# Shaping a minibinder against a molybdopterin converting factor subunit

Our starting design is a 94-residue minibinder that lays its second and third helices across its target, molybdopterin converting factor subunit 1 from unclassified Betaproteobacteria. Every structure and every shift in binding we discuss is a computational prediction, with no measurement to confirm it.

Target sequence: MLHVRMFASIKELTNTEEEFFPYENIETVTDLKKNLSLRGHPWETVFGGGMVVKAAVNKQFVADDFELRDGDEVAFFPPVTGG

Starting design: SESSESSEAVEKLLELIKEAMKAVRAEIEDEQIREDLLTALQMLYIEVADEDGLDADDIQYLIDIMIKTLKGKDYPKVTKIFKKLAAVAKEVMQ

Modelled complex:
Amino acid sequence: MLHVRMFASIKELTNTEEEFFPYENIETVTDLKKNLSLRGHPWETVFGGGMVVKAAVNKQFVADDFELRDGDEVAFFPPVTGG
Amino acid sequence: SESSESSEAVEKLLELIKEAMKAVRAEIEDEQIREDLLTALQMLYIEVADEDGLDADDIQYLIDIMIKTLKGKDYPKVTKIFKKLAAVAKEVMQ
């Protein structure tokens, strides 16, 4: 199982704070984002490529090609516009 | 007094976040560490400034990312400010 957490506006858009996601056919953060997007609206809106969603694995920011392991905690954050 | 104290603590935290951003830009030469910490600090600012109230879990998670990013690094000015920021954040969340 992956422990998936949604932060800030992602939590609101998906009406989901956290869930446990099966660790099956998931190699990278990209794969996880793809699987979430396939749920349709609102997940497709968030994870389908229209938003630049930032990921952290076990409390470290990672690129989307980061390899996931069973039991990893994955957090998703909305994009930050420069200030 | 209750409302005044809560608002004062939030403003103090927002100011510390801005000070932390300045320290990160000044002390940290590693581009990846600098950008990761600035990202976390910008996200933290948004969470603390949120008019719908504070999400303690989101705030604590971002602070944990900041601390873990610095683990084993020698950035004394940033480390000092992050410790103060974490302490003030606990006051705000309680």
């Amino acid at each position: 199982m992956l422990h998936v957490r949604m932060f800030a506006s992602i939590k609101e858009l998906t009406n989901t704070e956290e869930e446990f996601f099966p660790y099956e056919n998931i190699e990278t953060v990209t794969d996880l984002k793809k699987n979430l997007s396939l749920r349709g609206h609102p997940w497709e809106t968030v994870f389908g490529g229209g938003m630049v969603v930032k990921a952290a694995v076990n409390k470290q920011f990672v690129a989307d090609d980061f390899e996931l392991r069973d039991g990893d905690e994955v957090a998703f954050f909305p994009p930050v516009t420069g200030g | 007094s209750e409302s005044s104290e809560s608002s004062e603590a939030v403003e103090k935290l927002l100011e510390l976040i801005k000070e932390a951003m300045k320290a990160v830009r000044a002390e940290i030469e590693d581009e990846q560490i600098r950008e990761d910490l600035l990202t976390a600090l910008q996200m933290l600012y948004i969470e603390v400034a949120d008019e719908d109230g504070l999400d303690a879990d989101d705030i604590q998670y971002l602070i944990d990312i900041m601390i873990k990013t610095l683990k084993g690094k020698d950035y004394p000015k940033v480390t000092k400010i992050f410790k103060k920021l974490a302490a003030v954040a606990k006051e705000v969340m309680q």

On the binder's second helix, Asp36, Thr39 and Ala40 gather around target Phe61, while Met43 stretches across target Lys54, Phe61, Phe77 and Val80. The third helix brings Tyr61, Leu62 and Ile65 onto the target's aromatic patch of Phe7, Phe61 and Phe77. Around this patch, binder Asp55 and Asp58 form salt bridges with target Lys11, and binder Asp64 with target Lys59.

A script picks the substitutions, all in the binder. Each mutant is built on, and compared with, the best design so far, which we will call the working design.

## 1. Positions 43 and 65

We begin with p.Met43Ser + p.Ile65Leu, and predicted affinity rises. Ser43 keeps only target Phe77 from methionine's broad footprint. Leu65 retains isoleucine's contacts with target Lys59, Phe61 and Phe77, and adds Ala56 and Gln60.

Nearby, binder Leu38 now reaches target Val80, and binder Asp36 and Thr39 engage target Lys54. Some polar links go, including binder Tyr61's hydrogen bond to target Glu73. Perhaps a smaller residue at 43 lets the helices settle differently, though we cannot separate the two substitutions. This becomes the working design.

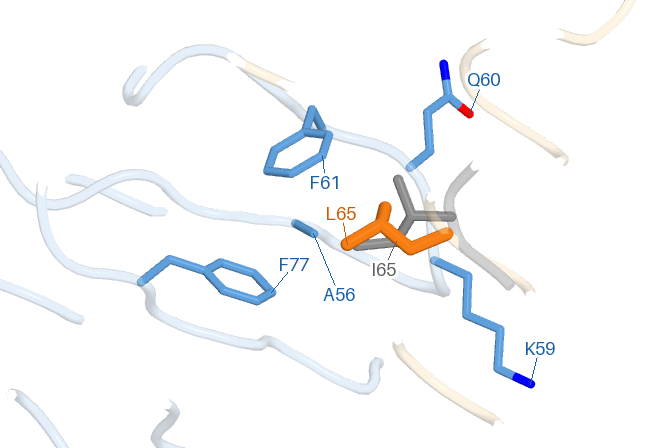
Here is p.Ile65Leu, with the old side chain gray, the new one orange, and target Ala56, Lys59, Gln60, Phe61 and Phe77 blue. In every panel, a dashed line is a polar contact in that particular model; only those that persist from model to model count as bonds in the text.

## 2. Positions 2, 36 and 68

For p.Glu2His + p.Asp36Asn + p.Lys68Asn, the predicted effect is positive. Position 2 lies off the interface. Asn36 trades a salt bridge with target Lys54 for a hydrogen bond and stays against target Phe61. Asn68 hydrogen-bonds to the backbone of target Lys59, where lysine had bonded to that of target Asn58. Removing a positive charge beside target Lys59 may help, but that is an inference. We carry all three forward.

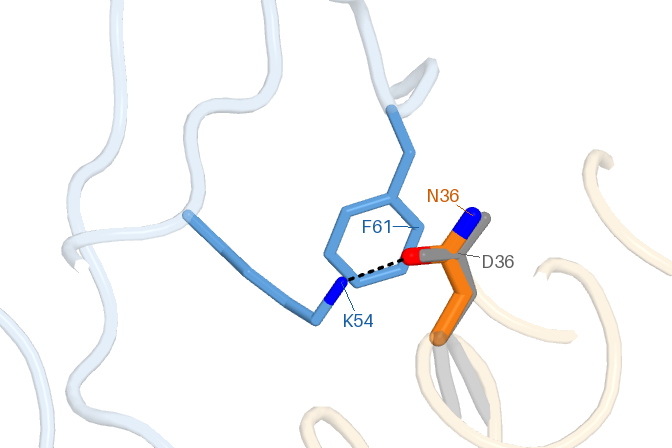
The p.Asp36Asn substitution is shown with target Lys54 and Phe61.

## 3. Positions 43 and 65

Next is p.Ser43Asp + p.Leu65Ala, a much poorer predicted binder. Ala65 only grazes target Lys59 and Phe61, giving up leucine's reach to Ala56, Gln60 and Phe77. Asp43 brings a charge to the nonpolar surface around target Phe7 and Phe77, and makes only faint contact. Lost packing and a poorly hydrated carboxylate could both contribute. We keep the working design.

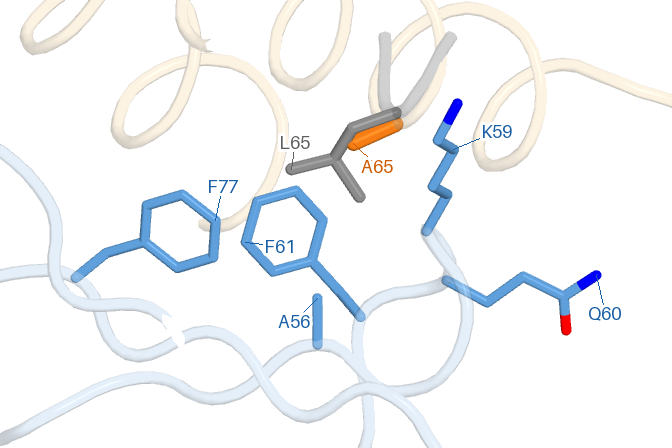
We see p.Leu65Ala facing target Ala56, Lys59, Gln60, Phe61 and Phe77.

## 4. Positions 25 and 62

With p.Arg25Gln + p.Leu62Ile, predicted affinity is about the same. Arg25, on the first helix, only brushed the target's C-terminal tail, and glutamine loses that touch. Ile62 rests against target Phe7 and Phe77 just as leucine did, suggesting that either branching pattern suits these rings. Neither substitution is kept.

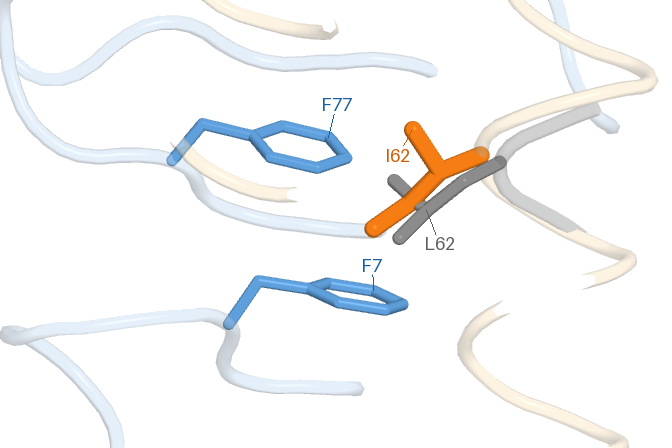
Target Phe7 and Phe77 appear beside p.Leu62Ile.

## 5. Positions 25, 39 and 65

Now take p.Arg25Thr + p.Thr39Val + p.Leu65Ala: predicted affinity falls sharply. Thr25 is clear of the target. Val39 preserves threonine's contacts with target Lys54, Phe61 and Phe77 and adds Val80, although binder Leu38 loses that same valine. Ala65 holds on to target Phe61 alone. Both mutants with alanine here fare badly, so the missing leucine is our likeliest explanation. The mutant is set aside.

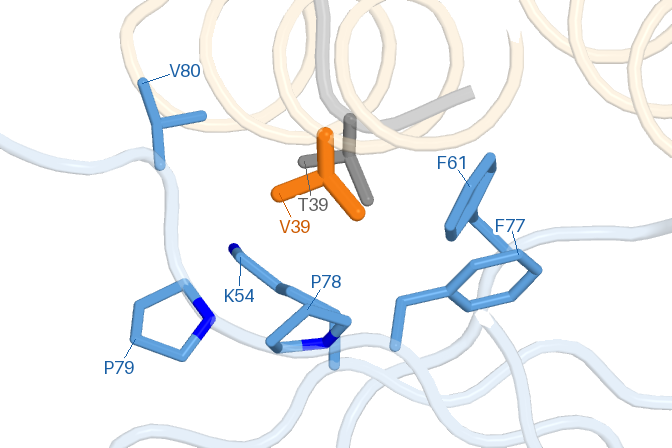
This view shows p.Thr39Val with target Lys54, Phe61, Phe77 and Val80.

## 6. Positions 42, 61 and 75

The predicted effect of p.Gln42Glu + p.Tyr61Phe + p.Tyr75Phe is roughly neutral. Glu42 keeps a hydrogen bond to the backbone of target Thr81, adds one to its side chain, and leans on target Val80. The binder's new Phe61 covers target Arg5, Phe7, Lys59, Glu73 and Ala75 as tyrosine did, so the hydroxyl looks dispensable. Binder position 75 is outside the interface. The working design stands.

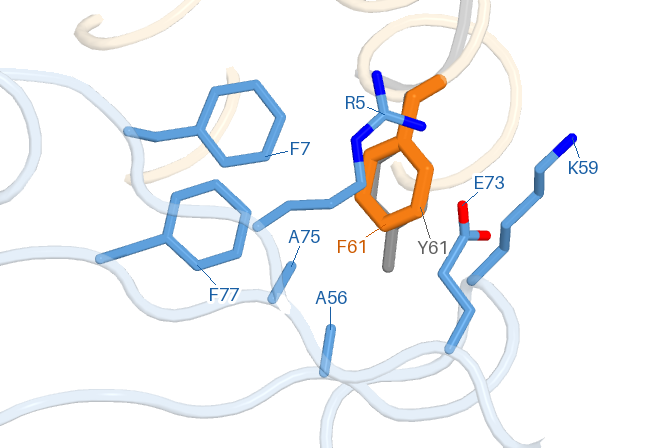
Around p.Tyr61Phe are target Arg5, Phe7, Lys59, Glu73 and Ala75.

## 7. Positions 25 and 35

The mutant p.Arg25Ser + p.Glu35Tyr leaves predicted affinity essentially unchanged. Ser25 loses touch with the target's tail. Tyr35 turns glutamate's glancing contacts with target Lys54 and Val80 into real packing, and hydrogen-bonds to the Val80 backbone. Notice that these extra contacts at the rim bring no net gain. We keep neither substitution.

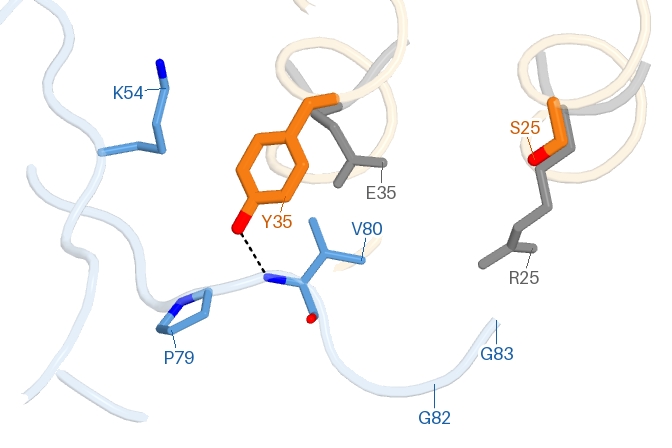
Both p.Glu35Tyr and p.Arg25Ser are drawn with target Lys54, Val80, Gly82 and Gly83.

## 8. Positions 39, 46 and 65

For p.Thr39His + p.Ile46Met + p.Leu65Phe, the predicted effect is strongly negative. The binder cannot be placed reliably, so we have no new contacts to read. In the working design, Thr39 and Leu65 both sit against target Phe61 and Phe77, and Ile46 meets target Ala8. Two added rings may overcrowd the aromatic patch, but we cannot assign blame. We return to the working design.

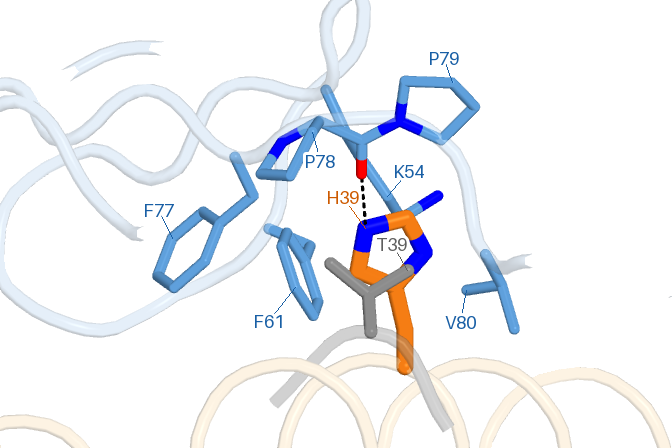
The site of p.Thr39His is shown with target Lys54, Phe61 and Phe77.

## 9. Positions 25, 32 and 62

Then comes p.Arg25Gly + p.Gln32Ser + p.Leu62Tyr, a poorer predicted binder. Gly25 and Ser32 lose faint contacts with the target's tail and Lys54, respectively. Tyr62 still meets target Phe7 and Phe77, but binder Leu65 loses target Ala56, and binder Asp50 comes close to the like-charged target Glu12. The larger ring may shift the fit, or glycine may weaken the first helix. Nothing is carried forward.

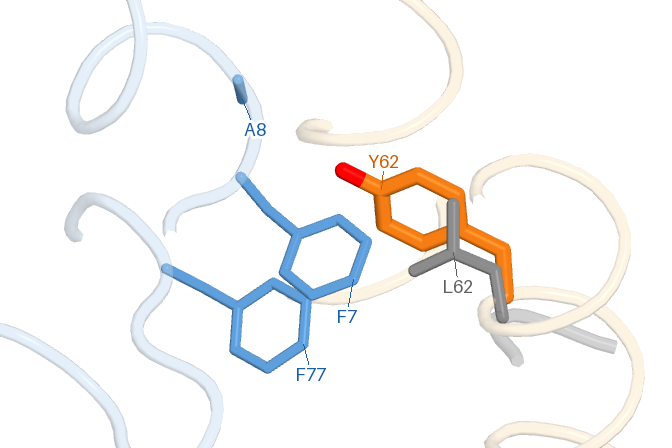
Here p.Leu62Tyr sits beside target Phe7, Ala8 and Phe77.

## 10. Positions 20, 43 and 54

With p.Ala20Met + p.Ser43Ala + p.Leu54Val, predicted affinity rises. Binder positions 20 and 54 do not engage the target. Ala43 meets target Phe77 as serine did, and binder Leu65 loses target Ala56, so the contacts do not explain the gain. Alanine favors helices and spares a hydroxyl from facing a nonpolar ring, but the other two substitutions could matter through the binder's own fold. This is our new working design.

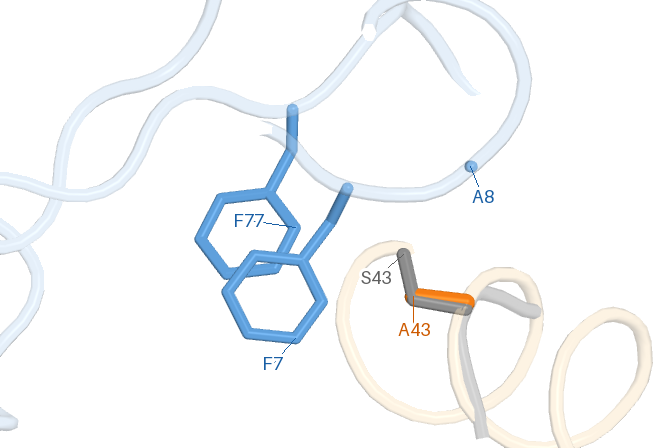
Target Phe7, Ala8 and Phe77 frame p.Ser43Ala.

## 11. Positions 8, 35 and 42

Consider p.Glu8Ala + p.Glu35Asp + p.Gln42Asn, whose predicted effect is about neutral. Binder position 8 is away from the target, and Asp35 just skims target Lys54. The shorter Asn42 loses glutamine's hydrogen bonds to target Pro79 and Thr81 and only brushes target Ala8. Those bonds to the tail seem to contribute little. The working design stays.

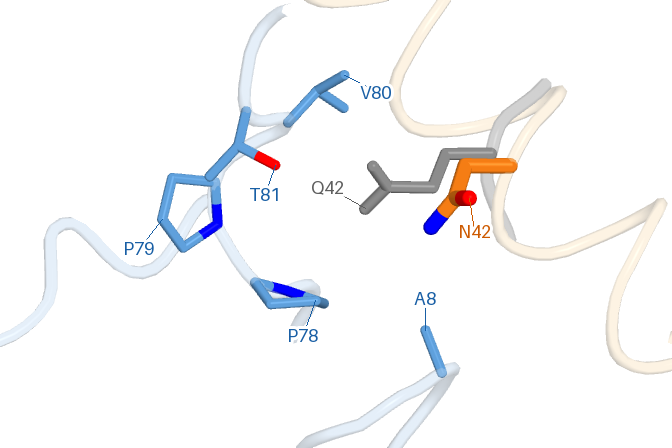
We see p.Gln42Asn with target Ala8, Pro79, Val80 and Thr81.

## 12. Positions 31, 35 and 69

Predicted affinity for p.Glu31Pro + p.Glu35Ser + p.Thr69Val holds roughly level. Position 31, early in the second helix, is off the interface. Ser35 gains a hydrogen bond to target Lys54. Val69 presses against target Phe61, which threonine only grazed, but binder Ala40 loses that ring, so these changes may cancel. We do not adopt them.

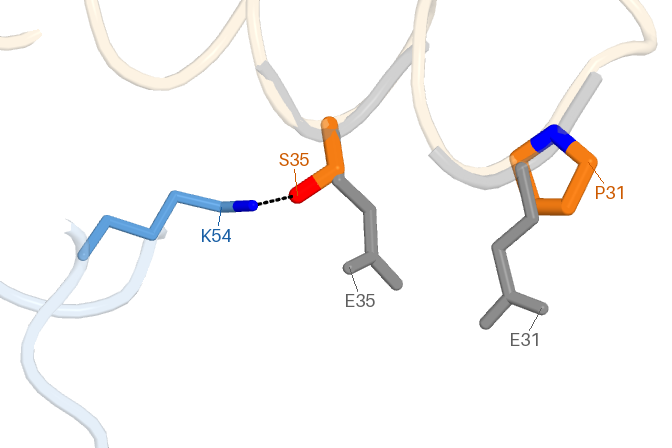
The substitutions p.Glu35Ser and p.Glu31Pro are drawn with target Lys54.

## 13. Positions 35, 42 and 55

The mutant p.Glu35Asn + p.Gln42Asp + p.Asp55Ser is a comparable predicted binder. Asn35 remains in light contact with target Lys54 and Val80. Asp42, like asparagine before it, gives up the hydrogen bonds to the target's tail. Ser55 removes a negative charge near target Glu17, which should ease repulsion, yet no net benefit appears. The working design is retained.

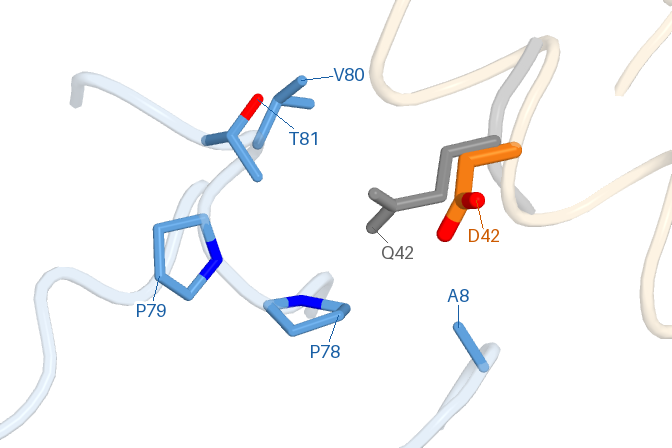
This close-up shows p.Gln42Asp with target Ala8, Pro79, Val80 and Thr81.

## 14. Positions 43, 61 and 69

For p.Ala43Glu + p.Tyr61Val + p.Thr69Val, predicted affinity falls steeply. Val61 only skims target Arg5, Phe7 and Lys59, and no longer reaches Glu73 or Ala75. Glu43 gains contacts with target Phe7 and Ala8, including a backbone hydrogen bond, but puts a charge against the aromatic patch. Binder Ile46 loses target Ala8, and Val69 again replaces binder Ala40 at target Phe61. Since Val69 was tolerated earlier, suspicion rests on the lost ring, the new charge, or both. We discard the mutant.

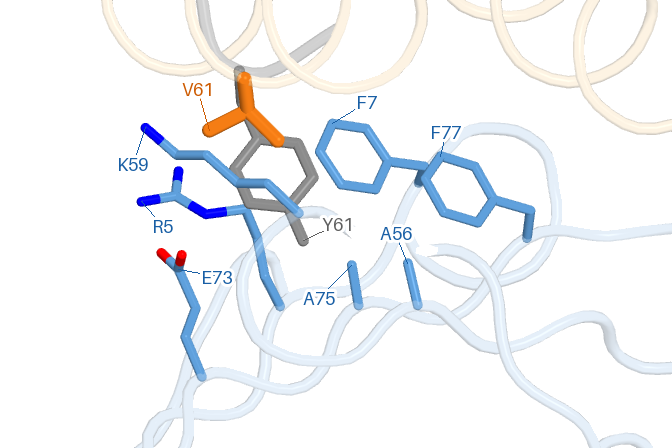
Target Arg5, Phe7, Lys59, Glu73 and Ala75 surround p.Tyr61Val.

## 15. Positions 32, 69 and 74

With p.Gln32Glu + p.Thr69Val + p.Asp74Asn, the predicted effect is close to neutral. Glu32 loses a faint contact with target Lys54, and binder position 74 lies in a loop off the interface. Once more, Val69 gains target Phe61 as binder Ala40 loses it, which supports the idea of an even exchange. None of these is kept.

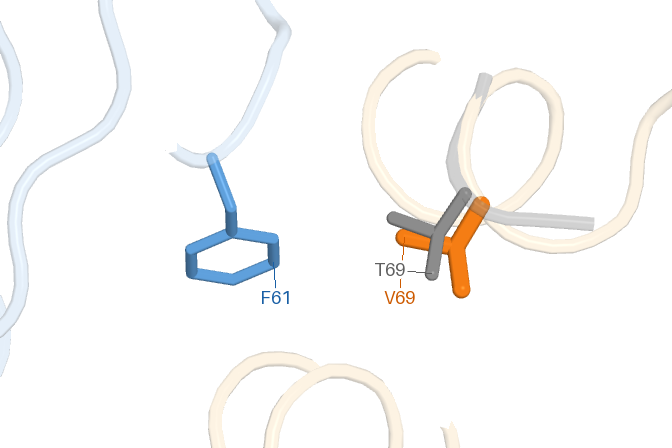
Here is p.Thr69Val next to target Phe61.

## 16. Positions 42 and 65

The pair p.Gln42Val + p.Leu65His makes a far poorer predicted binder. Val42 swaps the hydrogen bonds to the target's tail for contact with target Val80. His65 keeps target Lys59 and Phe61 but loses Gln60 and Phe77, and binder Ala40 parts from target Phe61. Because earlier mutants tolerated losing those hydrogen bonds, the likelier cause is a flat, polar ring in leucine's hydrophobic seat. The working design remains.

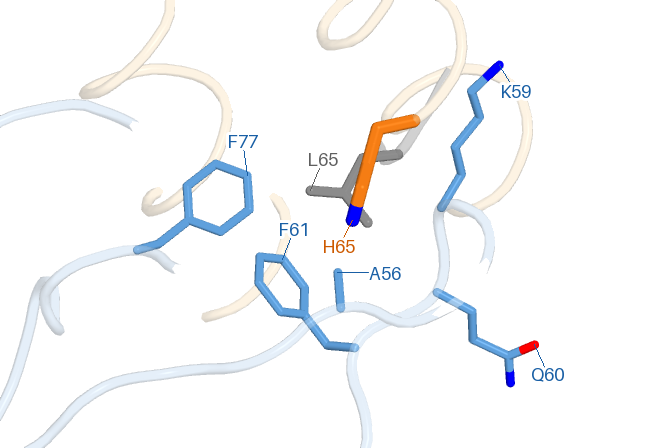
The p.Leu65His substitution faces target Ala56, Lys59, Gln60, Phe61 and Phe77.

## What this target wants

Mutant 10 is our best design, and a far better predicted binder than the start. It carries p.Glu2His + p.Ala20Met + p.Asp36Asn + p.Met43Ala + p.Leu54Val + p.Ile65Leu + p.Lys68Asn, and its interface is modelled with confidence.

Final design: SHSSESSEAVEKLLELIKEMMKAVRAEIEDEQIRENLLTALQALYIEVADEDGVDADDIQYLIDLMINTLKGKDYPKVTKIFKKLAAVAKEVMQ

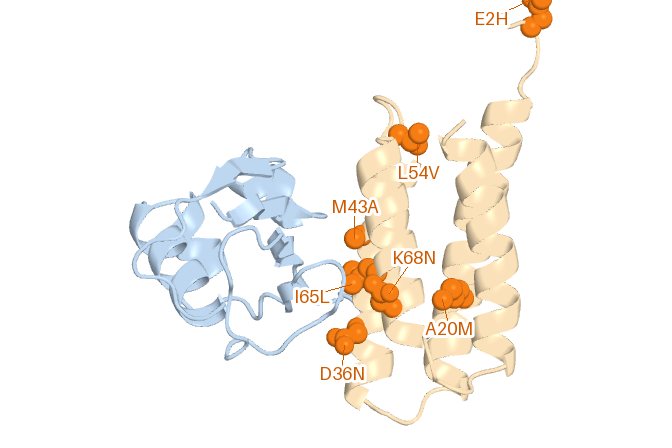
The whole final complex shows the target in pale blue and the binder in pale orange, with side chains that differ from the start as orange spheres.

Substitutions always came in groups, so our lessons are inferences from patterns. The predictions favor a close, nonpolar fit over target Phe7, Phe61 and Phe77. On the binder, that means leucine at 65, leucine or isoleucine at 62, tyrosine or phenylalanine at 61, and a small, uncharged residue such as alanine at 43, with the compact Thr39 alongside.

Around that core, the favored design answers the target's positive charges. Binder Glu47 and Asp58 pair with target Lys11, Asp58 also with target Arg5, and binder Asp64 with target Lys59, although none of these acidic residues was varied. Binder Asn36 hydrogen-bonds to target Lys54, and binder Asn68 to the backbone of target Lys59. Binder positions 35, 42 and 69 accept substitutions, but added contacts there bring no clear predicted gain.

The predictions argue against alanine or a ring at binder position 65, an acidic side chain at 43 and valine at 61, and more tentatively against added bulk at 39 or 62. What they favor is side chains of the right size and shape on the aromatic patch, with the charges kept around its edge.